Target, D,D-heptose 1,7-bisphosphate phosphatase from Hyphomicrobiales: MSATDYAGGPALFLDRDGVVVEESHYLGRAEDVVMIPGVAEAIAEVNRLHIAVVLVTNQAGIARGYYDWSGFAAVQTEISRHLAASGARLDAVFACAYHGEGHEPYRISGHAWRKPGAGMLVAAADMLGIDLRASCLIGDTVTDLQAGRRAGLGRVTLVTTGHGALHLKEHGAALATWPEATVRADAAVAIGEWLAGR

Starting nanobody, numbered sequentially along the chain: QVQLQESGGGLVQAGGSLRLSCKASGIIFSELFMTWYRQAPGKERELVALISSPGNTLTVDSVKGRFTISRDNVQNTVYLEMNNLKPEDTAVYYCNADREGELRDYWGQGTQVTVSS

In silico complex, binder last:
């Protein structure tokens, strides 16, 4: 897929942990991957519609030394295998290893790519020609949604898998003031609703 | 009470320059993530540039190399230096502020930038 295949169109931005796979706190091994039910099939539907599917993930575990890039790659390979079994794919993967409490060379506070910064979203848009205003982000934390809002996305959705139920409890009143924000049970429901409302 | 006040807009010929300012009051400025958006007539608001509290910046591709965001924590002000302006940069420019992990954000009233051909 070349960058021009998606130019001017929307993207679906997905957090990884708690959205595509179950949250397992610093997931660094392929054998620990557990797919959230229904998400692979929902991603396949997005693929069929020629909407870019982009993973955007903070990987502070690399900064903290809990796993390295080879561990990250093994996890991503296992996720891709599960997606392919349902006819689904990710069109791009963006990961930020930087964290202010990490080890060198990853000790950078406020790196533009680290969510809630918008850097990974803007980088994806630049690479693929994405219209961010037509795009959606699905995350399980308010920092995910904040990244989407900062990037100017037309939709941000909090799912209650992963950390989402706690974040909804703590931040739901503030989130309700965002006209672009929604709350859904999981990413499969969130994707289906976004596609239906296009 | 938190207030953001934009200034520095106006009418300018294509190829010209402007510097926008956004002064914050009623909040600890050094903790803020500051963002510039713009909204052209009949269009939705779009991201232009952002700067984190420690000073890391991002500009969108359409203005990269022409626009520069910066901050002055002594003056509690964020700036947008706009060079080589084009008619398509014509918009109301808005300043936005928030803090990491807090969904409440703050908006200025906007400043008009008009670029004539």
């Amino acid at each position: 897929m070349s960058a021009t295949d998606y130019a001017g169109g929307p993207a679906l931005f997905l957090d990884r942990d708690g959205v595509v796979v179950e949250e397992s706190h610093y997931l660094g091994r392929a054998e620990d991957v557990v797919m959230i039910p229904g998400v692979a099939e929902a991603i396949a539907e997005v693929n069929r519609l020629h909407i870019a599917v982009v993973l955007v993930t903070n990987q502070a575990g690399i900064a903290r030394g809990y796993y390295d890039w080879s561990g990250f790659a093994a996890v991503q390979t296992e996720i891709s295998r599960h997606l392919a079994a349902s006819g689904a794919r990710l069109d791009a993967v963006f990961a930020c290893a930087y964290h202010g409490e990490g080890h060198e060379p990853y000790r950078i506070s406020g790196h533009a790519w680290r969510k809630p910064g918008a850097g990974m979203l803007v980088a994806a848009a630049d690479m693929l020609g994405i219209d961010l205003r037509a795009s959606c982000l699905i995350g399980d934390t308010v920092t995910d949604l904040q990244a989407g809002r900062r990037a100017g996305l037309g939709r941000v959705t909090l799912v209650t898998t992963g950390h989402g139920a706690l974040h909804l409890k703590e931040h739901g009143a503030a989130l309700a003031t965002w006209p672009e924000a929604t709350v859904r049970a999981d990413a499969a429901v969130a994707i289906g609703e976004w596609l239906a409302g296009r | 009470q938190v207030q953001l006040q934009e200034s520095g807009g106006g009418l300018v010929q294509a190829g010209g320059s402007l510097r926008l300012s956004c002064k914050a009051s009623g909040i600890i400025f050094s903790e803020l993530f500051m963002t510039w958006y713009r909204q052209a007539p009949g269009k939705e608001r779009e991201l232009v540039a952002l700067i984190s509290s420690p000073g890391n910046t991002l500009t969108v591709d359409s203005v990269k190399g022409r626009f520069t965001i910066s901050r002055d924590n002594v003056q509690n002000t964020v700036y947008l230096e706009m060079n080589n302006l084009k008619p398509e940069d014509t918009a109301v420019y808005y300043c936005n502020a928030d803090r990491e992990g807090e969904l409440r954000d703050y908006w200025g009233q906007g400043t008009q930038v008009t670029v004539s051909s």

Every structure and change in binding described here is a computed prediction, not a measurement.

The first candidate is T59E+R99Q. The binder's Thr59, in CDR2, has no lasting contact with the target, while Arg99, in CDR3, hydrogen-bonds through its backbone to target Gln146. In silico, the pair performs on a par with the parent sequence, which is retained. Glu59 also finds no regular partner, and Gln99 keeps the backbone bond, which probably has no need of the arginine side chain.

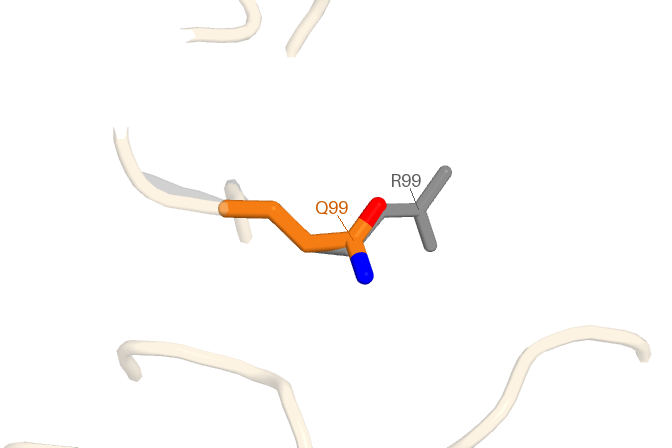
R99Q, with the old side chain in gray and the new in orange; target residues, blue in close-ups, are too distant to appear here. Throughout, dashed lines are the polar contacts of just the one model drawn; the text counts only contacts that most of the models share.

L103S+D105Y changes two CDR3 residues. Leu103 rests against target Val142, Ala174, Leu175 and Trp178 and makes a backbone hydrogen bond to that tryptophan; Asp105 forms a salt bridge with target Arg149. This candidate underperforms the parent sequence by a wide margin in silico. No reliable binding pose emerges. Removing a hydrophobic anchor and a charge pair together is a plausible cause, though their effects cannot be separated.

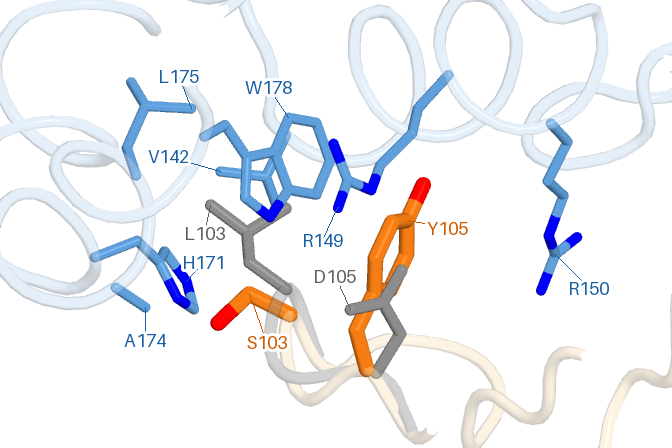
L103S+D105Y laid onto the parent pose, near target Val142, Arg149, Leu175 and Trp178.

In T35K+T57S, CDR1 residue Thr35 starts without a consistent target contact, and CDR2 residue Thr57 only grazes target Ala112. The combination heavily underperforms in silico, and its placement on the target is uncertain. Lys35 would bring a long, positive side chain near target Arg150, so crowding or repulsion may be responsible.

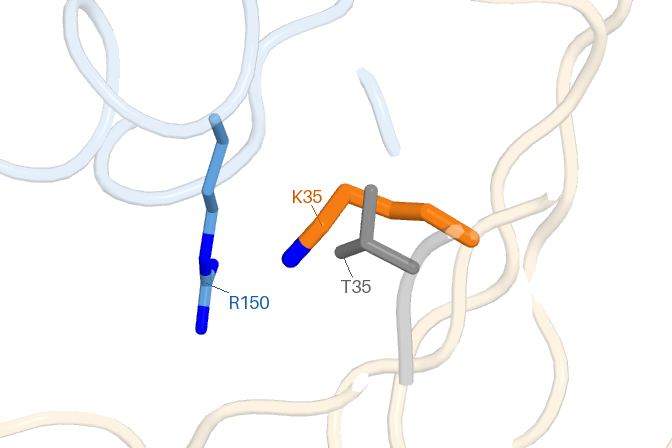
T35K beside target Arg150.

F33Q+T35K pairs the same lysine with another CDR1 mutation, replacing a phenylalanine that lies against target Gly117 and Arg150. It too underperforms severely in silico, with no dependable pose. Suspicion of Lys35 grows, but it is never tested alone, and losing the aromatic ring could also be costly.

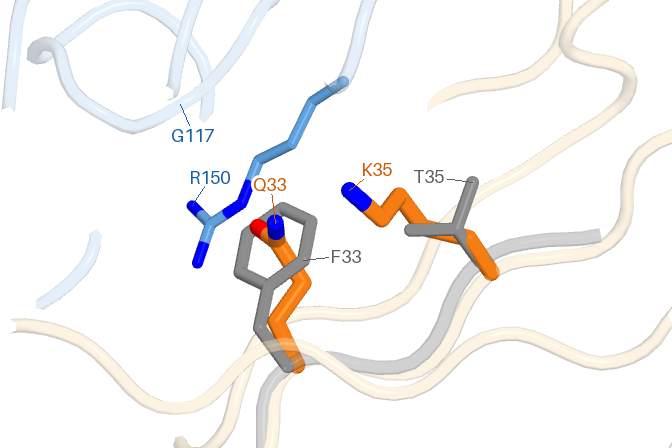
F33Q+T35K superimposed on the parent pose, with target Gly117 and Arg150.

D98E lengthens the CDR3 aspartate that forms a salt bridge with target Arg150. In silico, this single mutation greatly underperforms the parent sequence. The binder can no longer be placed with confidence. Since the charge is unchanged, geometry is the likely problem: an extra methylene may push the carboxylate out of position in a confined space.

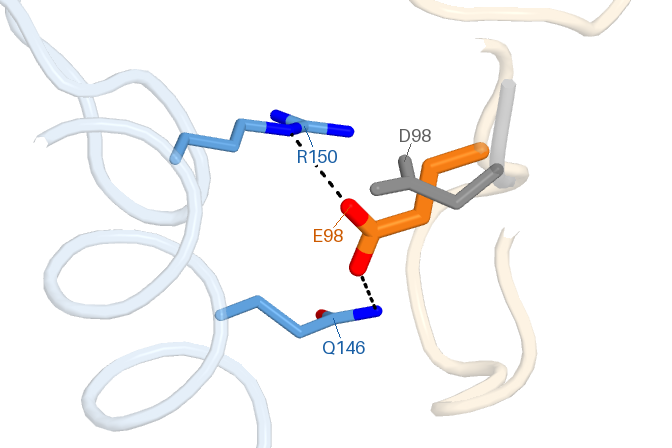
D98E with target Gln146 and Arg150.

L103Y alters only the CDR3 leucine seated among target Val142, Ala174, Leu175 and Trp178. The candidate underperforms by a large margin in silico and yields no trustworthy pose. Tyrosine is bulkier and carries a polar hydroxyl. Together with the earlier serine variant, this suggests that the patch prefers a nonpolar side chain of about leucine's size.

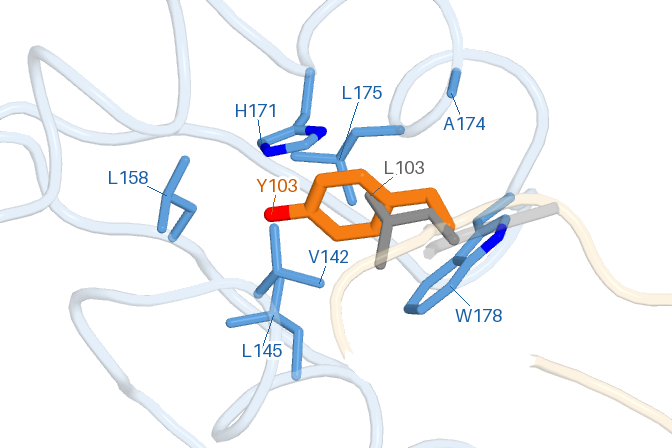
L103Y among target Val142, Leu145, Ala174, Leu175 and Trp178.

Next comes N56H+E100W. Asn56, in CDR2, hydrogen-bonds to the backbone of target Ser109 and Gly110; Glu100, in CDR3, pairs with target Arg114 and leans on target Pro116. The result strongly underperforms in silico. With no convincing pose to inspect, one can only infer that the missing charge, the bulk of tryptophan or disturbed bonds at position 56 are to blame.

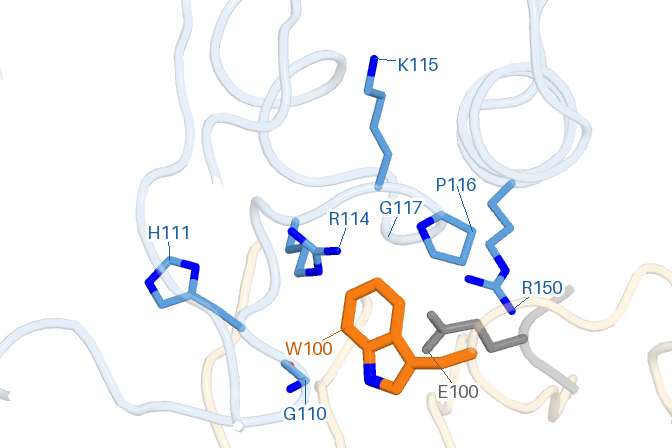
E100W near target Arg114, Lys115, Pro116 and Arg150.

S52T adds a methyl group to a CDR2 serine that just brushes target Gly110. It far outperforms the parent sequence in silico and takes its place. Thr52 now packs against target Gly110 and hydrogen-bonds to its backbone. Other packing appears too: binder Phe33 with target Pro116, binder Leu50 with target Arg150, and binder Pro54 with target Gly110. The branched side chain probably holds its hydroxyl in a useful orientation and helps neighboring residues settle onto the target.

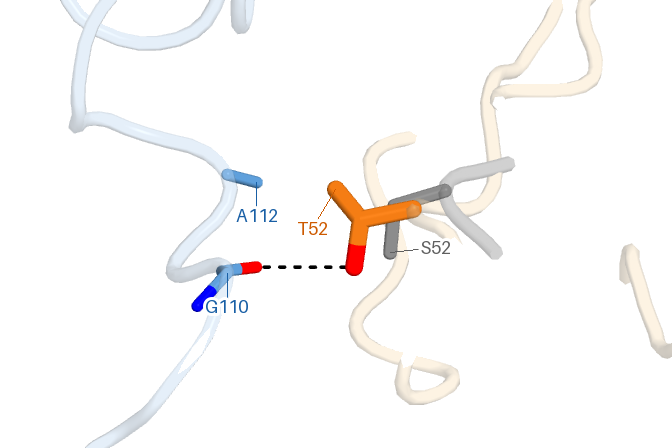
S52T beside target Gly110 and Ala112.

With Thr52 in place, L58V shortens a CDR2 leucine that covers target Ala118, Gly119 and Val122. In silico, it underperforms the new parent sequence substantially. Val58 still meets target Gly119 and Val122 but trades Ala118 for Ala112. Binder Glu44 gains a backbone hydrogen bond to target Arg133, while binder Glu100 loses its packing with target Thr143. Valine may lack the reach to cover this helical surface unless the binder shifts.

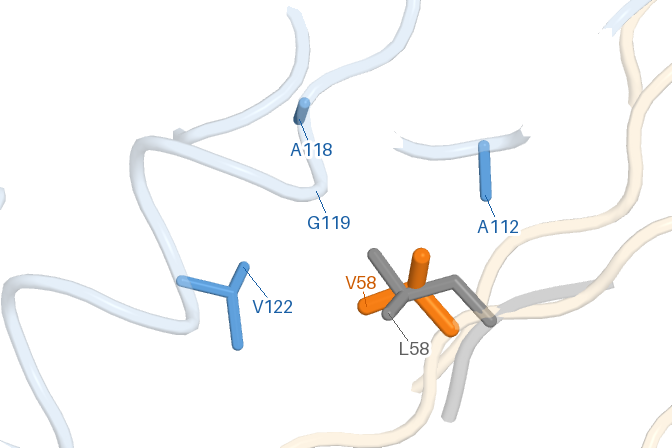
L58V with target Ala112, Ala118, Gly119 and Val122.

P54T+L58S replaces that leucine along with CDR2 residue Pro54, which sits against target Ser109 and Gly110. The pair markedly underperforms in silico. Thr54 packs against target Ser109 and bonds to its backbone, but Ser58 only skims the target. New contacts, including a salt bridge from binder Lys64 to target Asp126, come with losses at binder Phe33, Leu50 and Asn56. Given the valine result, reduced nonpolar coverage at position 58 is the likelier cause.

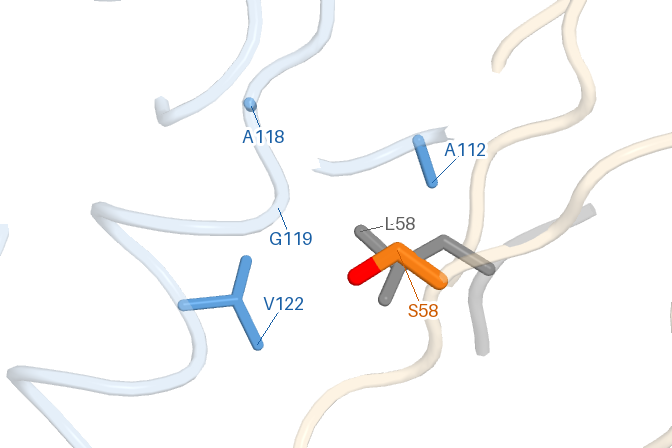
L58S facing target Ala112, Ala118, Gly119 and Val122.

P54G+G55S removes the same proline from beside target Ser109 and Gly110 and changes its CDR2 neighbor Gly55, which has no persistent target contact. This candidate outperforms in silico and becomes the parent sequence. Gly54 touches those two target residues only lightly, Ser55 gains no stable partner, and binder Phe33 loses its packing with target Gly117. The contacts do not explain the gain; the CDR2 turn may simply adopt a less strained shape.

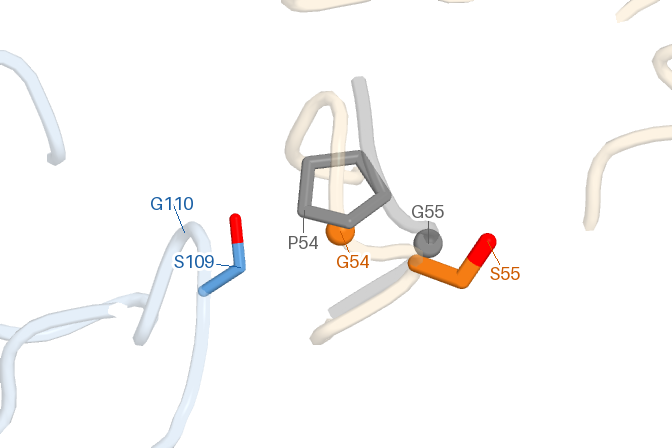
P54G+G55S next to target Ser109 and Gly110.

L58R+L103N puts polar side chains in place of two binder leucines, Leu58 on target Ala118, Gly119 and Val122, and Leu103 on the patch around target Trp178. In silico, the candidate underperforms drastically, and no credible pose is found. Both nonpolar surfaces are presumably poor partners for groups that must shed water to reach them.

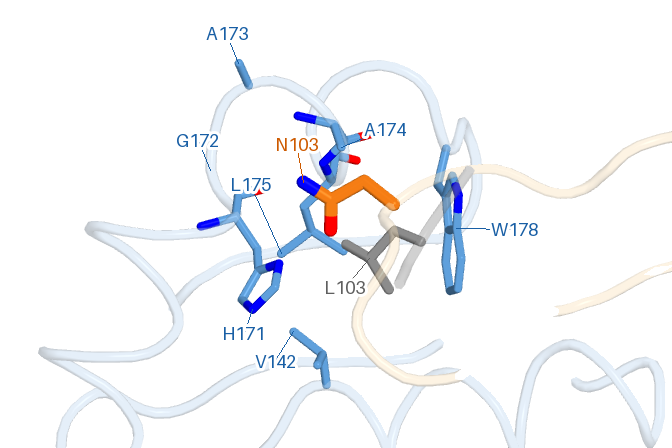
L103N laid onto the parent pose, among target Val142, Ala174, Leu175 and Trp178.

L50I+L58Y changes two CDR2 leucines: Leu50 lies against target Arg150, and Leu58 against the helix bearing target Val122. The pair underperforms the parent sequence by a long way in silico. Its binding arrangement is unresolved. Tyrosine may be too large for a site that seems matched to leucine, although isoleucine's different branching could also disturb packing at target Arg150.

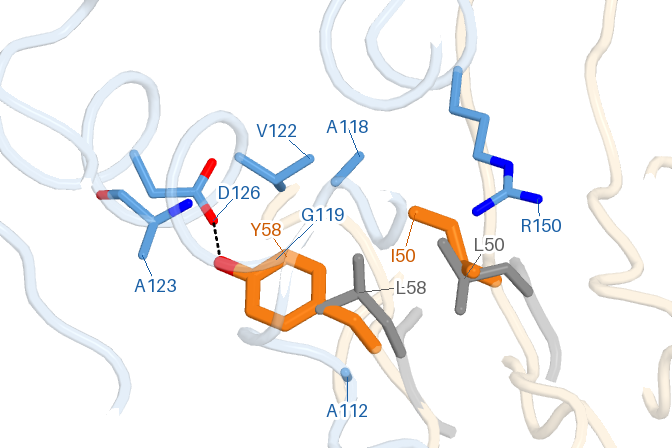
L50I+L58Y with target Ala118, Gly119, Val122, Asp126 and Arg150.

In F33W+N56D, binder Phe33 starts against target Pro116 and Arg150, while binder Asn56 bonds to the backbone of target Ser109 and Gly110 and packs with Gly110 and His111. The candidate roughly matches the parent sequence in silico and is not carried forward. Trp33 keeps both partners and adds target Gly117. Asp56 shifts to target His111 and Ala112, bonding to the latter's backbone, and binder Glu100 loses target Thr143. Both mutations may be tolerated, or their effects may cancel.

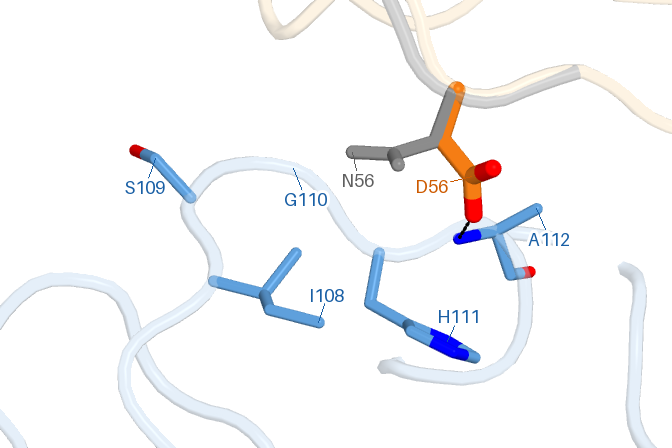
N56D along the target loop from Ile108 to Ala112.

T57V+R99T alters CDR2 residue Thr57, in glancing contact with target Ala112, and CDR3 residue Arg99, whose backbone bonds to target Gln146. It sharply underperforms in silico. Val57 and Thr99 preserve those interactions, so the contacts offer no explanation. Because glutamine appears tolerated at position 99, threonine's branching near the backbone or the lost hydroxyl at 57 seems a likelier cause than the lost charge.

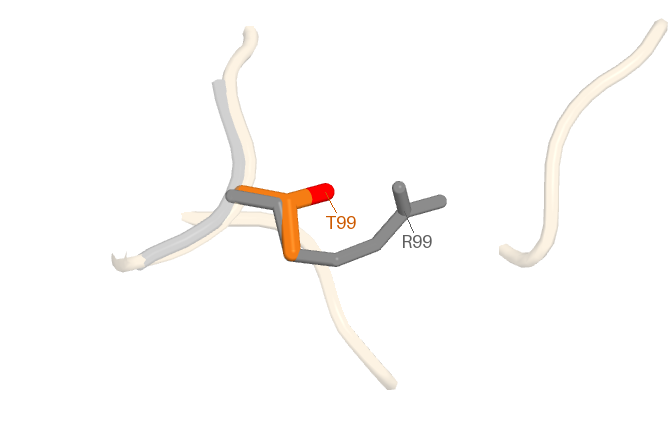
R99T, with no target residue near enough to be drawn.

F33Y+D105E adds a hydroxyl to the CDR1 ring lying on target Pro116 and Arg150, and lengthens the CDR3 aspartate paired with target Arg149. In silico, it outperforms the parent sequence, and both mutations are kept. Tyr33 retains the ring's contacts, while Glu105 keeps the salt bridge and also packs along target Arg149. Binder Asp98 gains a hydrogen bond to target Gln146, and binder Glu100 loses its packing with target Thr143. Glutamate's longer reach may help, but neither mutation can be credited alone.

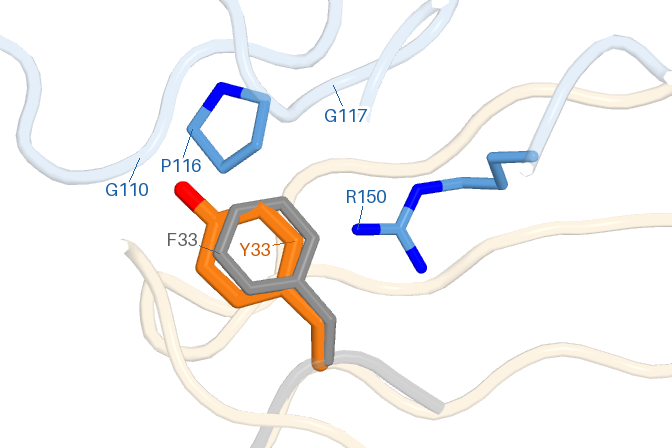
F33Y with target Gly110, Pro116, Gly117 and Arg150.

The best design overall carries F33Y+S52T+P54G+G55S+D105E. It far outperforms the starting nanobody in silico, and its interface is predicted with confidence.

Final sequence: QVQLQESGGGLVQAGGSLRLSCKASGIIFSELYMTWYRQAPGKERELVALITSGSNTLTVDSVKGRFTISRDNVQNTVYLEMNNLKPEDTAVYYCNADREGELREYWGQGTQVTVSS

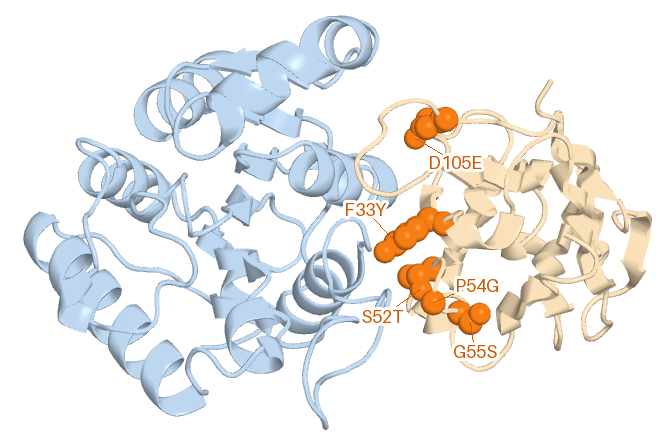
The final complex, with the target in pale blue, the binder in pale orange and side chains that differ from the start as orange spheres.

Against this target, the predictions favor a binder with two medium-sized hydrophobic anchors: Leu58 on target Ala118, Gly119 and Val122, and Leu103 among target Val142, Ala174, Leu175 and Trp178. They also favor surrounding target Arg150 with a short acid at binder position 98, an aromatic ring at 33, packing from Tyr37 and Leu50, and a small polar Thr35, which hydrogen-bonds to the arginine in the final model. An acid at 105 pairs with target Arg149, and the CDR3 backbone bonds to target Gln146. At the target loop around Gly110, binder Thr52 gives the clearest predicted gain, alongside a small hydrogen-bonding residue at 56 and the Gly54 and Ser55 pair.

The predictions argue against shortening Leu58, putting tyrosine at 103 or lengthening Asp98. Paired mutations also cast doubt on polar or bulky replacements for either anchor, lysine at 35, N56H+E100W and T57V+R99T. Exact fit seems to matter as much as chemical class: the same aspartate-to-glutamate change is strongly disfavored at 98, yet at 105 it is part of the best predicted binder.